The target was the small ribosomal subunit protein bS18 from Pseudomonadota: MARDMFKRRRYCRFSAEGIKQVDYKDVDLLKDFINENGKIIPARITGTKAKYQRQLTTAVKRARFLALLPYTDKH

The starting binder was an antibody Fv: VH: EVQLVESGPGLVKPSETLSLTCTVSRFSDDINRWTWIRQPPGKGLEWIGGIIPGLKPYYSSWAKSRVTISVDTSKNQFSLKLSSVTAADTAVYYCARRYINLDKLSSYIDLWGQGTLVTVSS VL: DIQMTQSPSSLSASVGDRVTITCQSIKSIDPKNIGWYQQKPGKAPKLLIYETKNLSSGVPSRFSGSGSGTDFTLTISSLQPEDFATYYCAGQGDNPGLYTFGQGTKVEIK

In silico complex, binder last:
Amino acid sequence: MARDMFKRRRYCRFSAEGIKQVDYKDVDLLKDFINENGKIIPARITGTKAKYQRQLTTAVKRARFLALLPYTDKH
Amino acid sequence: EVQLVESGPGLVKPSETLSLTCTVSRFSDDINRWTWIRQPPGKGLEWIGGIIPGLKPYYSSWAKSRVTISVDTSKNQFSLKLSSVTAADTAVYYCARRYINLDKLSSYIDLWGQGTLVTVSS
Amino acid sequence: DIQMTQSPSSLSASVGDRVTITCQSIKSIDPKNIGWYQQKPGKAPKLLIYETKNLSSGVPSRFSGSGSGTDFTLTISSLQPEDFATYYCAGQGDNPGLYTFGQGTKVEIK
């Protein structure tokens, strides 16, 4: 029958996808957790577990420092 | 240990392209932004741009329209091309290593070439 | 994007004097993102201080750096004849792909 399906919200995506460590090089993944103002979306909104939220913050900072994530310099 | 050596023509005609190569004794496993800096005679240091291998280069605002920086890791080289030169582009050109510390999120230029003078003259 | 202004543009001092050079930016700079370079006449620059206050390898302890926010300083506690050089502050701001030098401060020994 229907199997384990992700709920529409409040699921930790990292746990659900079996991701053990947030990788700063996975830019497409990181972009999903950054809002239109360039801020990291709070865990209470995404359902991200505290462990992964800390790793996400570090990975986003590293990716930005390497310029792997685009800057909001409007051009 | 690591050494940087600039090479290329010392004289370039106006409106032509200035082309320099920096030979690196070895590219390390460290993350570095390989950088070009120039210094007109009697003036200060002017950052041109830099590149991390595999990523897009970054340029100062004045350089964006005229400069191309590239890297060829198989030859241990990175290069500068500056198009449409004028006398104002006469300078000593340095290549440099800008080290990146991902743990601290800090970066600084820790190694410089000795520089090469490029004169733009008819 | 960073604009940094050094003061003074040049100075003349005696051996043994305490010398202070300032670097001021328009926007606040994280101390990890600024350093100082020394350039002796006819030579390439070299790294003197990184992350505001850390001495590069081989730099004498008479050199020190400090600062936060928009104001940073380089201090030479007792000027030596070999310290005749031009000093540049430099760093990155919000876009770490970019880099900027101050205009330089020339130190001349009387």

The site centred on a helical stretch carrying Lys61, Arg62, Phe65 and Leu66, bordered by Tyr24, Ala67, Leu68 and Tyr71. CDR-H3 lay against the helix, with the other heavy-chain loops and CDR-L3 around it. Numbering is sequential along each chain; binder residues are marked VH or VL, and unmarked residues are the target's. All structures and binding outcomes here were computed, and none was tested experimentally.

In the first trial, VL N33L + G97L was predicted to favor binding. VL Asn33 had only grazed Phe65, whereas leucine packed against the ring, and VL Leu97 reached Ala67 where glycine had made no steady contact. VH Tyr58 lost Ala67, while VL Asp94 gained Tyr71. Covering more nonpolar surface probably helped, though neither leucine was tested alone. This design became the reference, the basis for further changes.

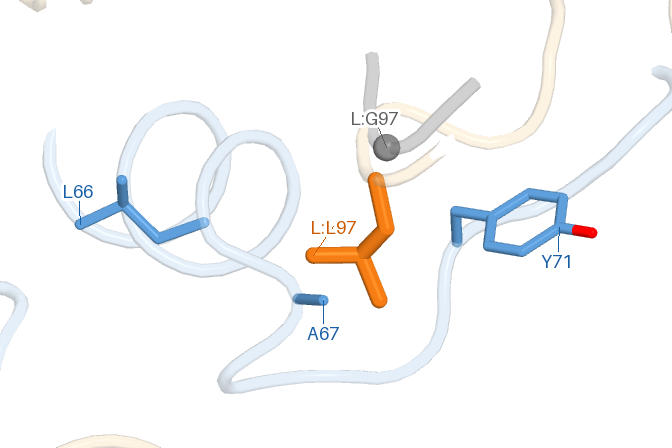
VL G97L near Leu66, Ala67 and Tyr71, with the old side chain gray, the new one orange and target residues blue. Only one of the repeated predictions is pictured each time, with dashes for its possible hydrogen bonds; a bond that most other predictions lack is treated as absent in the text.

VH Y58R + S107T gave no change in predicted binding. VH Arg58 hydrogen-bonded to the Ala67 backbone, where the tyrosine had no steady contact, and threonine packed on Phe65 as serine had. VL Pro96 gained Ala67 but VL Asp94 lost Tyr71, and the reference stood.

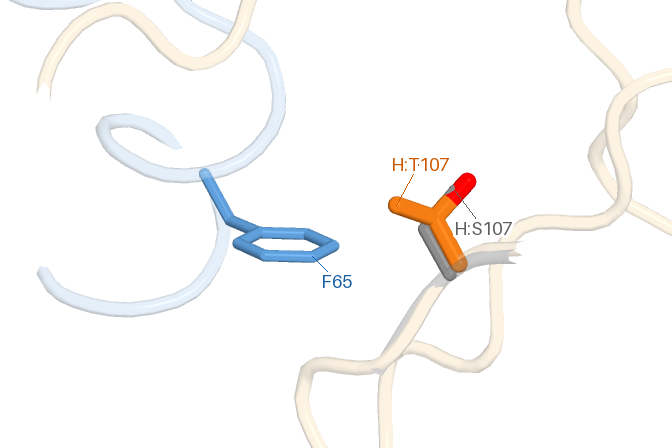
VH S107T beside Phe65.

Following VL D94N + N95G, the binder was expected to bind as strongly as before. VL Asn94 kept the packing on Tyr71, but glycine at VL 95 largely gave it up. VL Pro96 left Phe65 as VH Tyr58 regained Ala67, so losses and gains may have cancelled. Neither change was kept.

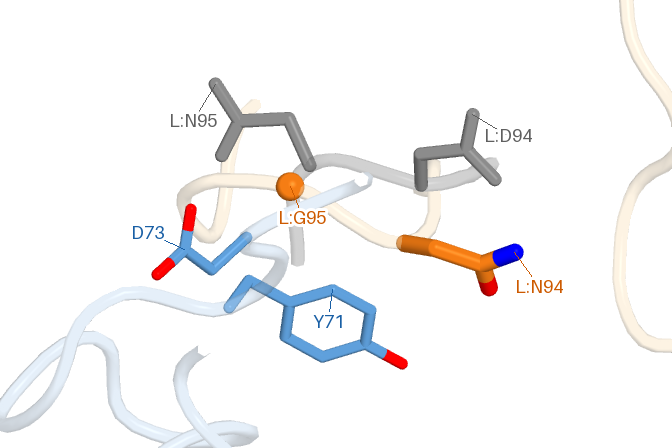
VL D94N + N95G near Tyr71 and Asp73.

Predicted binding after VH L102Y + VL D94M was far weaker. In the reference, VH Leu102 packed among Tyr24, Arg62 and Leu66 and made a backbone hydrogen bond to Arg62, while VL Asp94 lay against Tyr71. The variant could not be placed reliably on the target, so it had no contacts to interpret and was dropped.

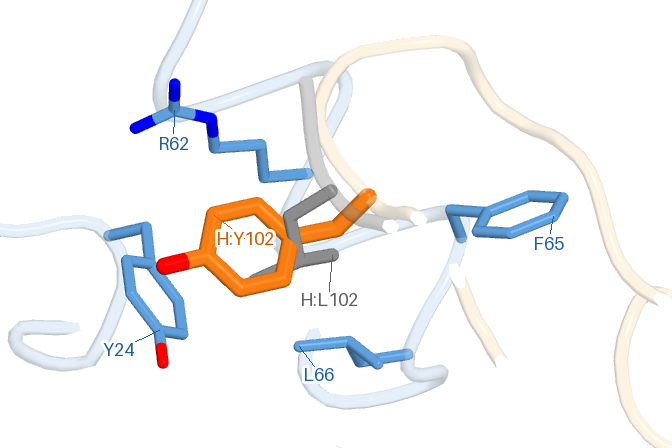
VH L102Y among Tyr24, Arg62, Phe65 and Leu66.

VH L102Y + L105M + S107Y greatly weakened modelled binding. All three positions had faced the helix, VH Leu105 against Arg62 and Phe65 and VH Ser107 against Phe65. No dependable complex emerged, perhaps because the longer side chains crowded a close-fitting loop.

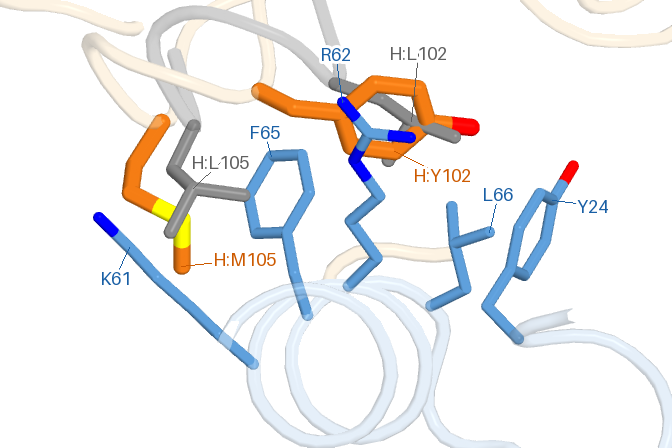
VH L102Y + L105M with Tyr24, Lys61, Arg62, Phe65 and Leu66.

VH D30G + I31L had a neutral influence on computed binding. Neither residue at VH 30 held a contact. VH Leu31 packed on Leu66, which the isoleucine had only brushed, but that did not earn the pair a place in the reference.

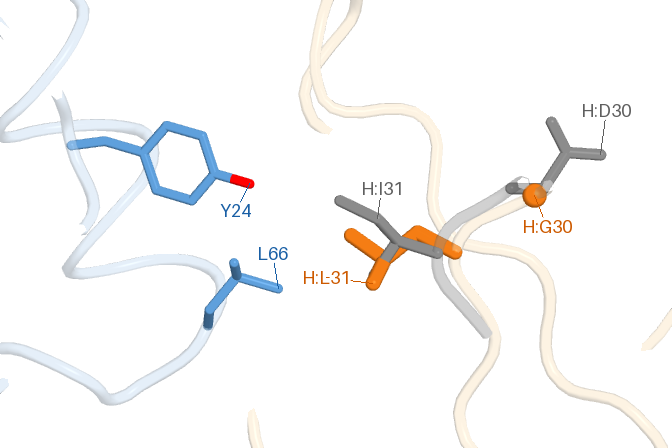
VH D30G + I31L near Tyr24 and Leu66.

VH L102V + VL N95L made a worse binder in the prediction. The shorter valine still met Arg62 and Leu66 but lost Tyr24 and the backbone hydrogen bond. VL Leu95 did not take over the asparagine's packing on Tyr71, and VL Asp94 lost that ring too. Either site could have been responsible.

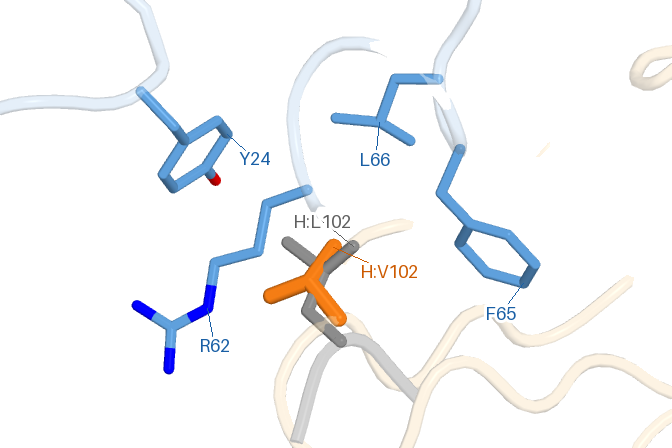
VH L102V among Tyr24, Arg62, Phe65 and Leu66.

With VH D103S + VL D94I + VL L97I, the binder was predicted to hold the target about as well as the reference, which stayed in place. The isoleucines preserved packing on Tyr71 and Ala67, respectively. Serine gave up the salt bridge from VH Asp103 to Arg62, suggesting that this charge pair was dispensable, unless the other changes compensated.

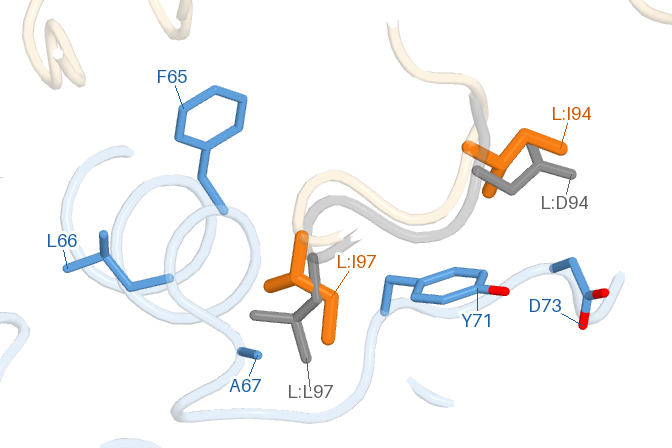
VL D94I + L97I near Phe65, Leu66, Ala67, Tyr71 and Asp73.

Computed binding after VH L102Y + S106W was much weaker, with no credible placement on the target. VH Ser106 had made only glancing contact with Phe65, and tryptophan added considerable bulk there. Tyrosine at VH 102, however, was common to all three collapses so far, suggesting that its ring did not fit the leucine's niche.

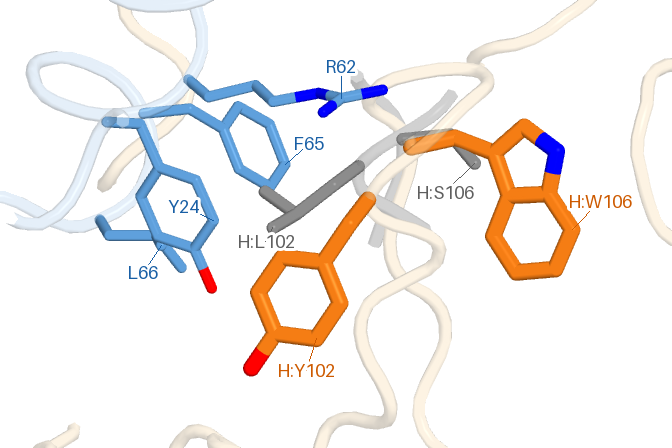
VH L102Y + S106W with Tyr24, Arg62, Phe65 and Leu66.

VH P57T + S107T strengthened predicted binding and became the reference. VH 57 touched nothing steadily before or after, and VH Thr107 retained Phe65. The gains lay elsewhere: VH Ile31 packed on Tyr24, VH Leu55 reached Lys25, and VH Arg33 hydrogen-bonded to the Phe65 backbone, although VL Asp94 lost Tyr71. Since VH S107T had brought no gain alongside VH Y58R, removing the proline may have let CDR-H2 settle differently, but that change was not isolated.

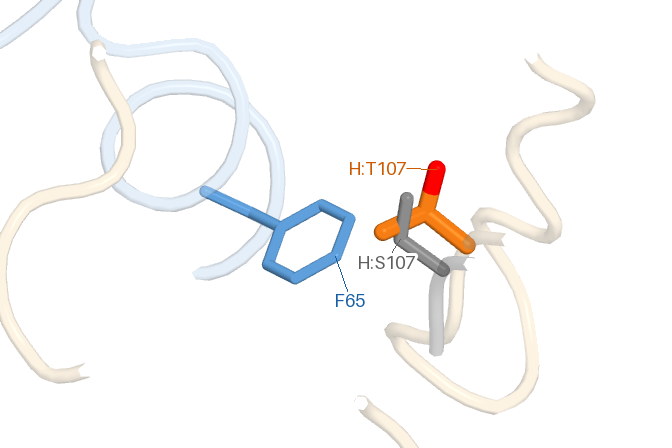
VH S107T against Phe65.

VH I100F + L105I was neutral for modelled binding and was not retained. Phenylalanine covered Phe65 and Leu66 as isoleucine had, so this position accepted a ring. VH Ile105 kept Phe65 while trading Arg62 for Lys61, and the VH Arg33 hydrogen bond moved to the Leu66 backbone.

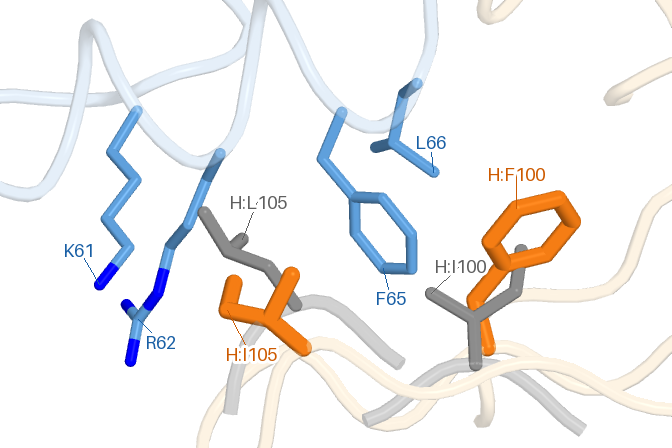
VH I100F + L105I with Lys61, Arg62, Phe65 and Leu66.

VH I31T + VH L55T + VL L97G yielded a poorer predicted binder. VH Thr31 lost Leu66 and scarcely reached Tyr24, VH Thr55 kept Leu68 but lost Lys25, and VL Gly97 and VH Lys56 both let go of Ala67. Each change removed hydrophobic bulk, and the combined loss of packing probably explained the decline.

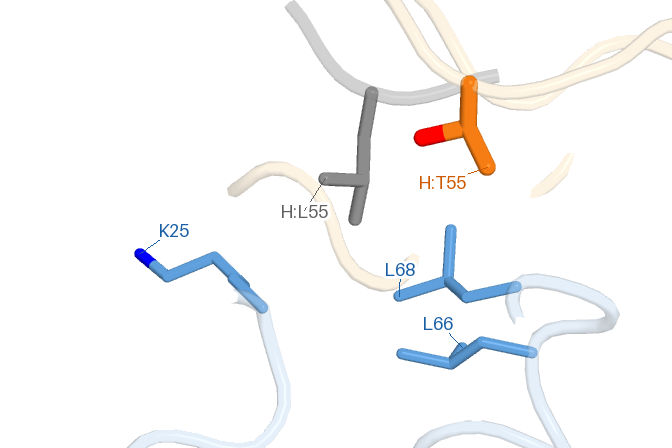
VH L55T near Lys25, Leu66 and Leu68.

Following VH I31L + R33L + T107V, expected binding was much as before, and so the reference remained. VH Leu31 kept Leu66 but not Tyr24, and valine packed on Phe65 without needing a hydroxyl. VH Leu33 gave up the hydrogen bond to Phe65, perhaps offset by a new one from VH Lys56 to the Ala67 backbone.

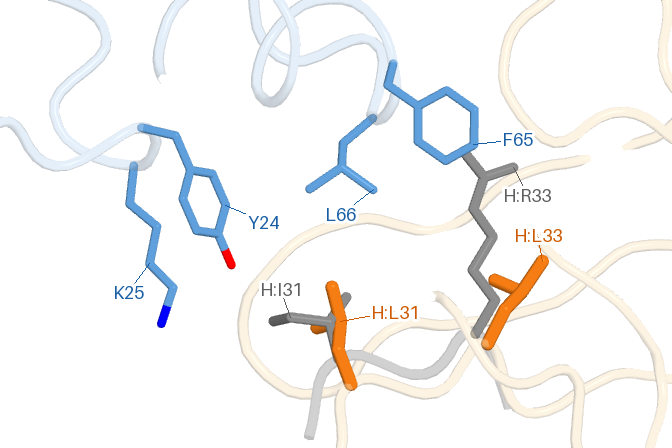
VH I31L + R33L near Tyr24, Lys25, Phe65 and Leu66.

Modelled binding after VH R33Y + VH D103G + VL Q92G was far weaker, and no trustworthy arrangement was found. The original residues had provided the Phe65 hydrogen bond, the Arg62 salt bridge and a light touch on Phe65, respectively. Both polar contacts had been lost before without penalty, so the tyrosine's bulk or the flexibility of two new glycines seemed likelier causes.

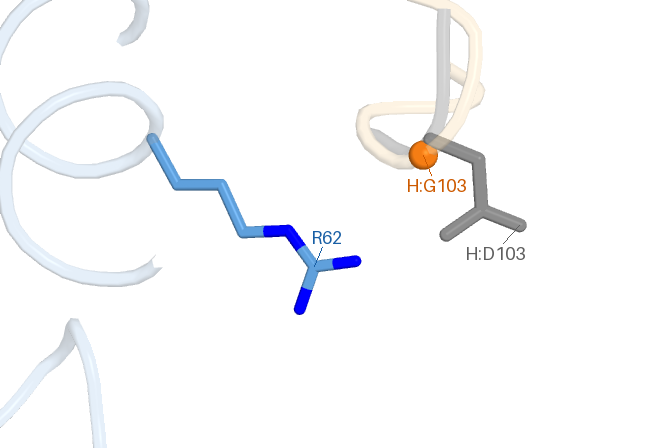
VH D103G beside Arg62, with the variant superimposed on the reference pose.

VH R33L + VH Y58F + VL L97G left predicted binding unchanged and was set aside. VH Leu33 again made no steady contact. Phenylalanine lost the tyrosine's hydrogen bond to the Leu66 backbone but packed on Leu66 and Ala67, and VH Lys56 bonded to the Ala67 backbone. CDR-H2 may thus have made up for VL Gly97 leaving Ala67.

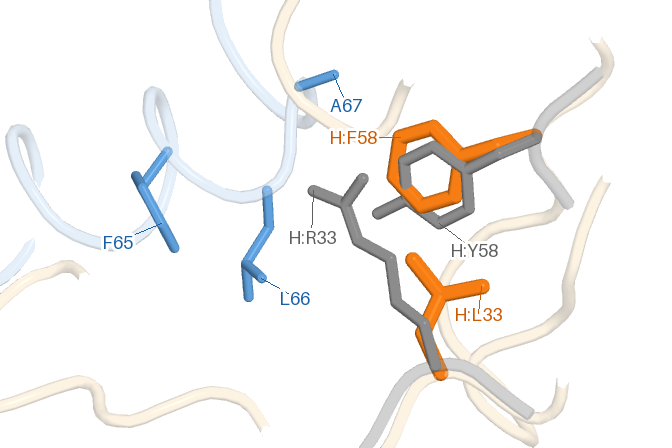
VH R33L + Y58F near Phe65, Leu66 and Ala67.

VH I31L + VL I29L had a neutral effect on computed binding and was not carried forward. VH Leu31 held Leu66 but lost Tyr24, and the VH Arg33 hydrogen bond disappeared. VL 29 stayed clear of the target with either side chain.

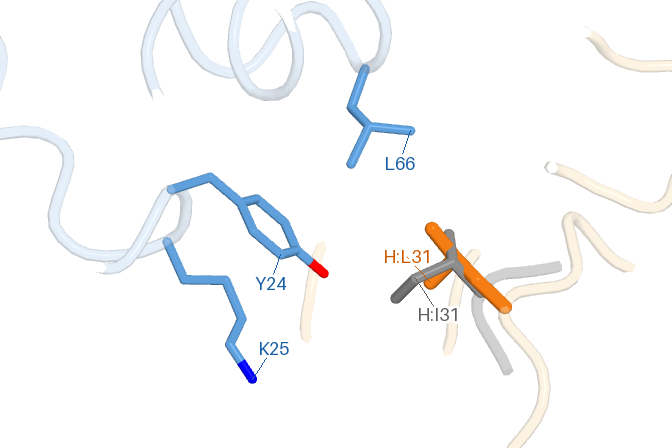
VH I31L near Tyr24, Lys25 and Leu66.

VH L102V + VL N95L, now on the newer reference, gave a far worse predicted binder. Valine reached Tyr24, Arg62 and Leu66 but again lacked the backbone hydrogen bond, and VL Leu95 again missed Tyr71. VH Arg33 and VH Tyr58 also lost their backbone hydrogen bonds, and a few new contacts elsewhere evidently did not compensate. Because glycine had been tolerated at VL 95, the valine was the likelier culprit, though the two changes were never separated.

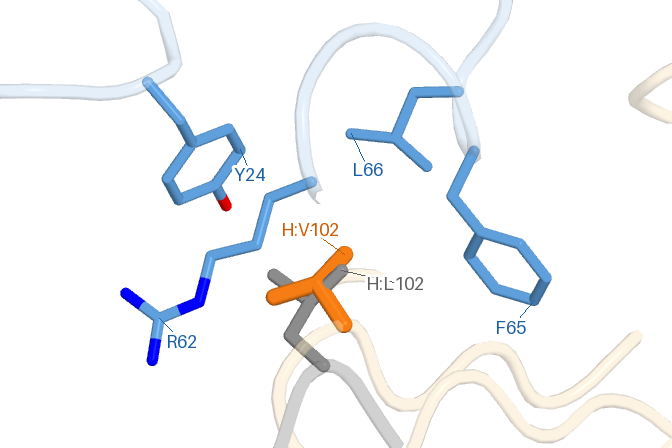
VH L102V with Tyr24, Arg62, Phe65 and Leu66.

Following VH R33L + VH Y58R + VL I29L, the binder was predicted to bind more strongly, and it became the reference. Neither new leucine held a target contact, and VH 33 lost its hydrogen bond to Phe65. VH Arg58 packed on Ala67 in place of the tyrosine's packing and hydrogen bond at Leu66. VH Lys56 bonded to the Ala67 backbone, VL Leu97 shifted from Ala67 to Leu66, and VH Ile31 lost Tyr24. Each change had appeared in a neutral trial, and the contacts do not clearly explain why this combination helped.

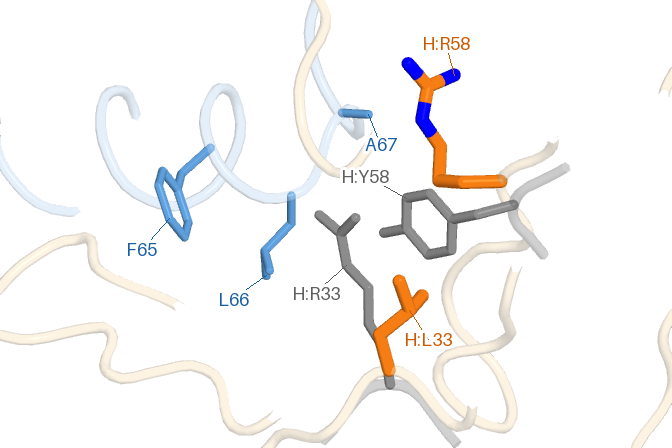
VH R33L + Y58R near Phe65, Leu66 and Ala67.

That design was the best overall, with a confidently modelled interface and far better predicted binding than the start. It carried VH R33L + P57T + Y58R + S107T and VL I29L + N33L + G97L.

Its sequence was: VH: EVQLVESGPGLVKPSETLSLTCTVSRFSDDINLWTWIRQPPGKGLEWIGGIIPGLKTRYSSWAKSRVTISVDTSKNQFSLKLSSVTAADTAVYYCARRYINLDKLSTYIDLWGQGTLVTVSS VL: DIQMTQSPSSLSASVGDRVTITCQSIKSLDPKLIGWYQQKPGKAPKLLIYETKNLSSGVPSRFSGSGSGTDFTLTISSLQPEDFATYYCAGQGDNPLLYTFGQGTKVEIK

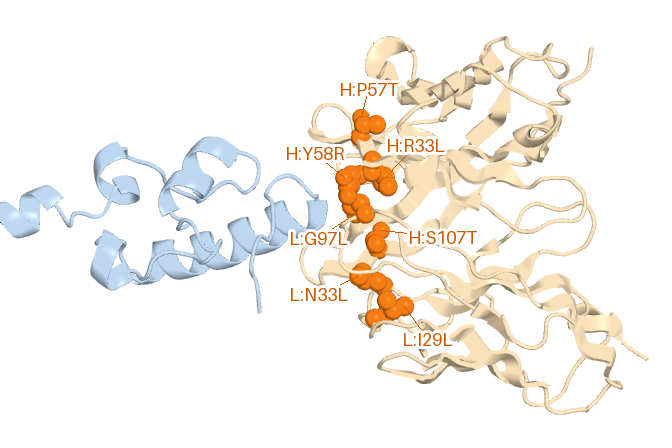
The final complex, with the target pale blue, the binder pale orange and the changed side chains as orange spheres.

For this target, the predictions favored nonpolar cover over Phe65 and Leu66. That meant leucine at VH 102, between Tyr24, Arg62 and Leu66, supported by hydrophobic side chains at VH 100 and VH 105, a small residue such as threonine at VH 107, and the leucine pair at VL 33 and VL 97. In CDR-H2 they favored VH Leu55 against Lys25 and Leu68, with VH Lys56 and VH Arg58 at Ala67 and threonine replacing the proline between them. The VH Asp103 salt bridge to Arg62 persisted but appeared replaceable, as did the VH Arg33 hydrogen bond. The predictions argued against tyrosine or valine at VH 102, against trimming several hydrophobic contacts at once, and against the combination of tyrosine at VH 33 with glycines in both third CDR loops.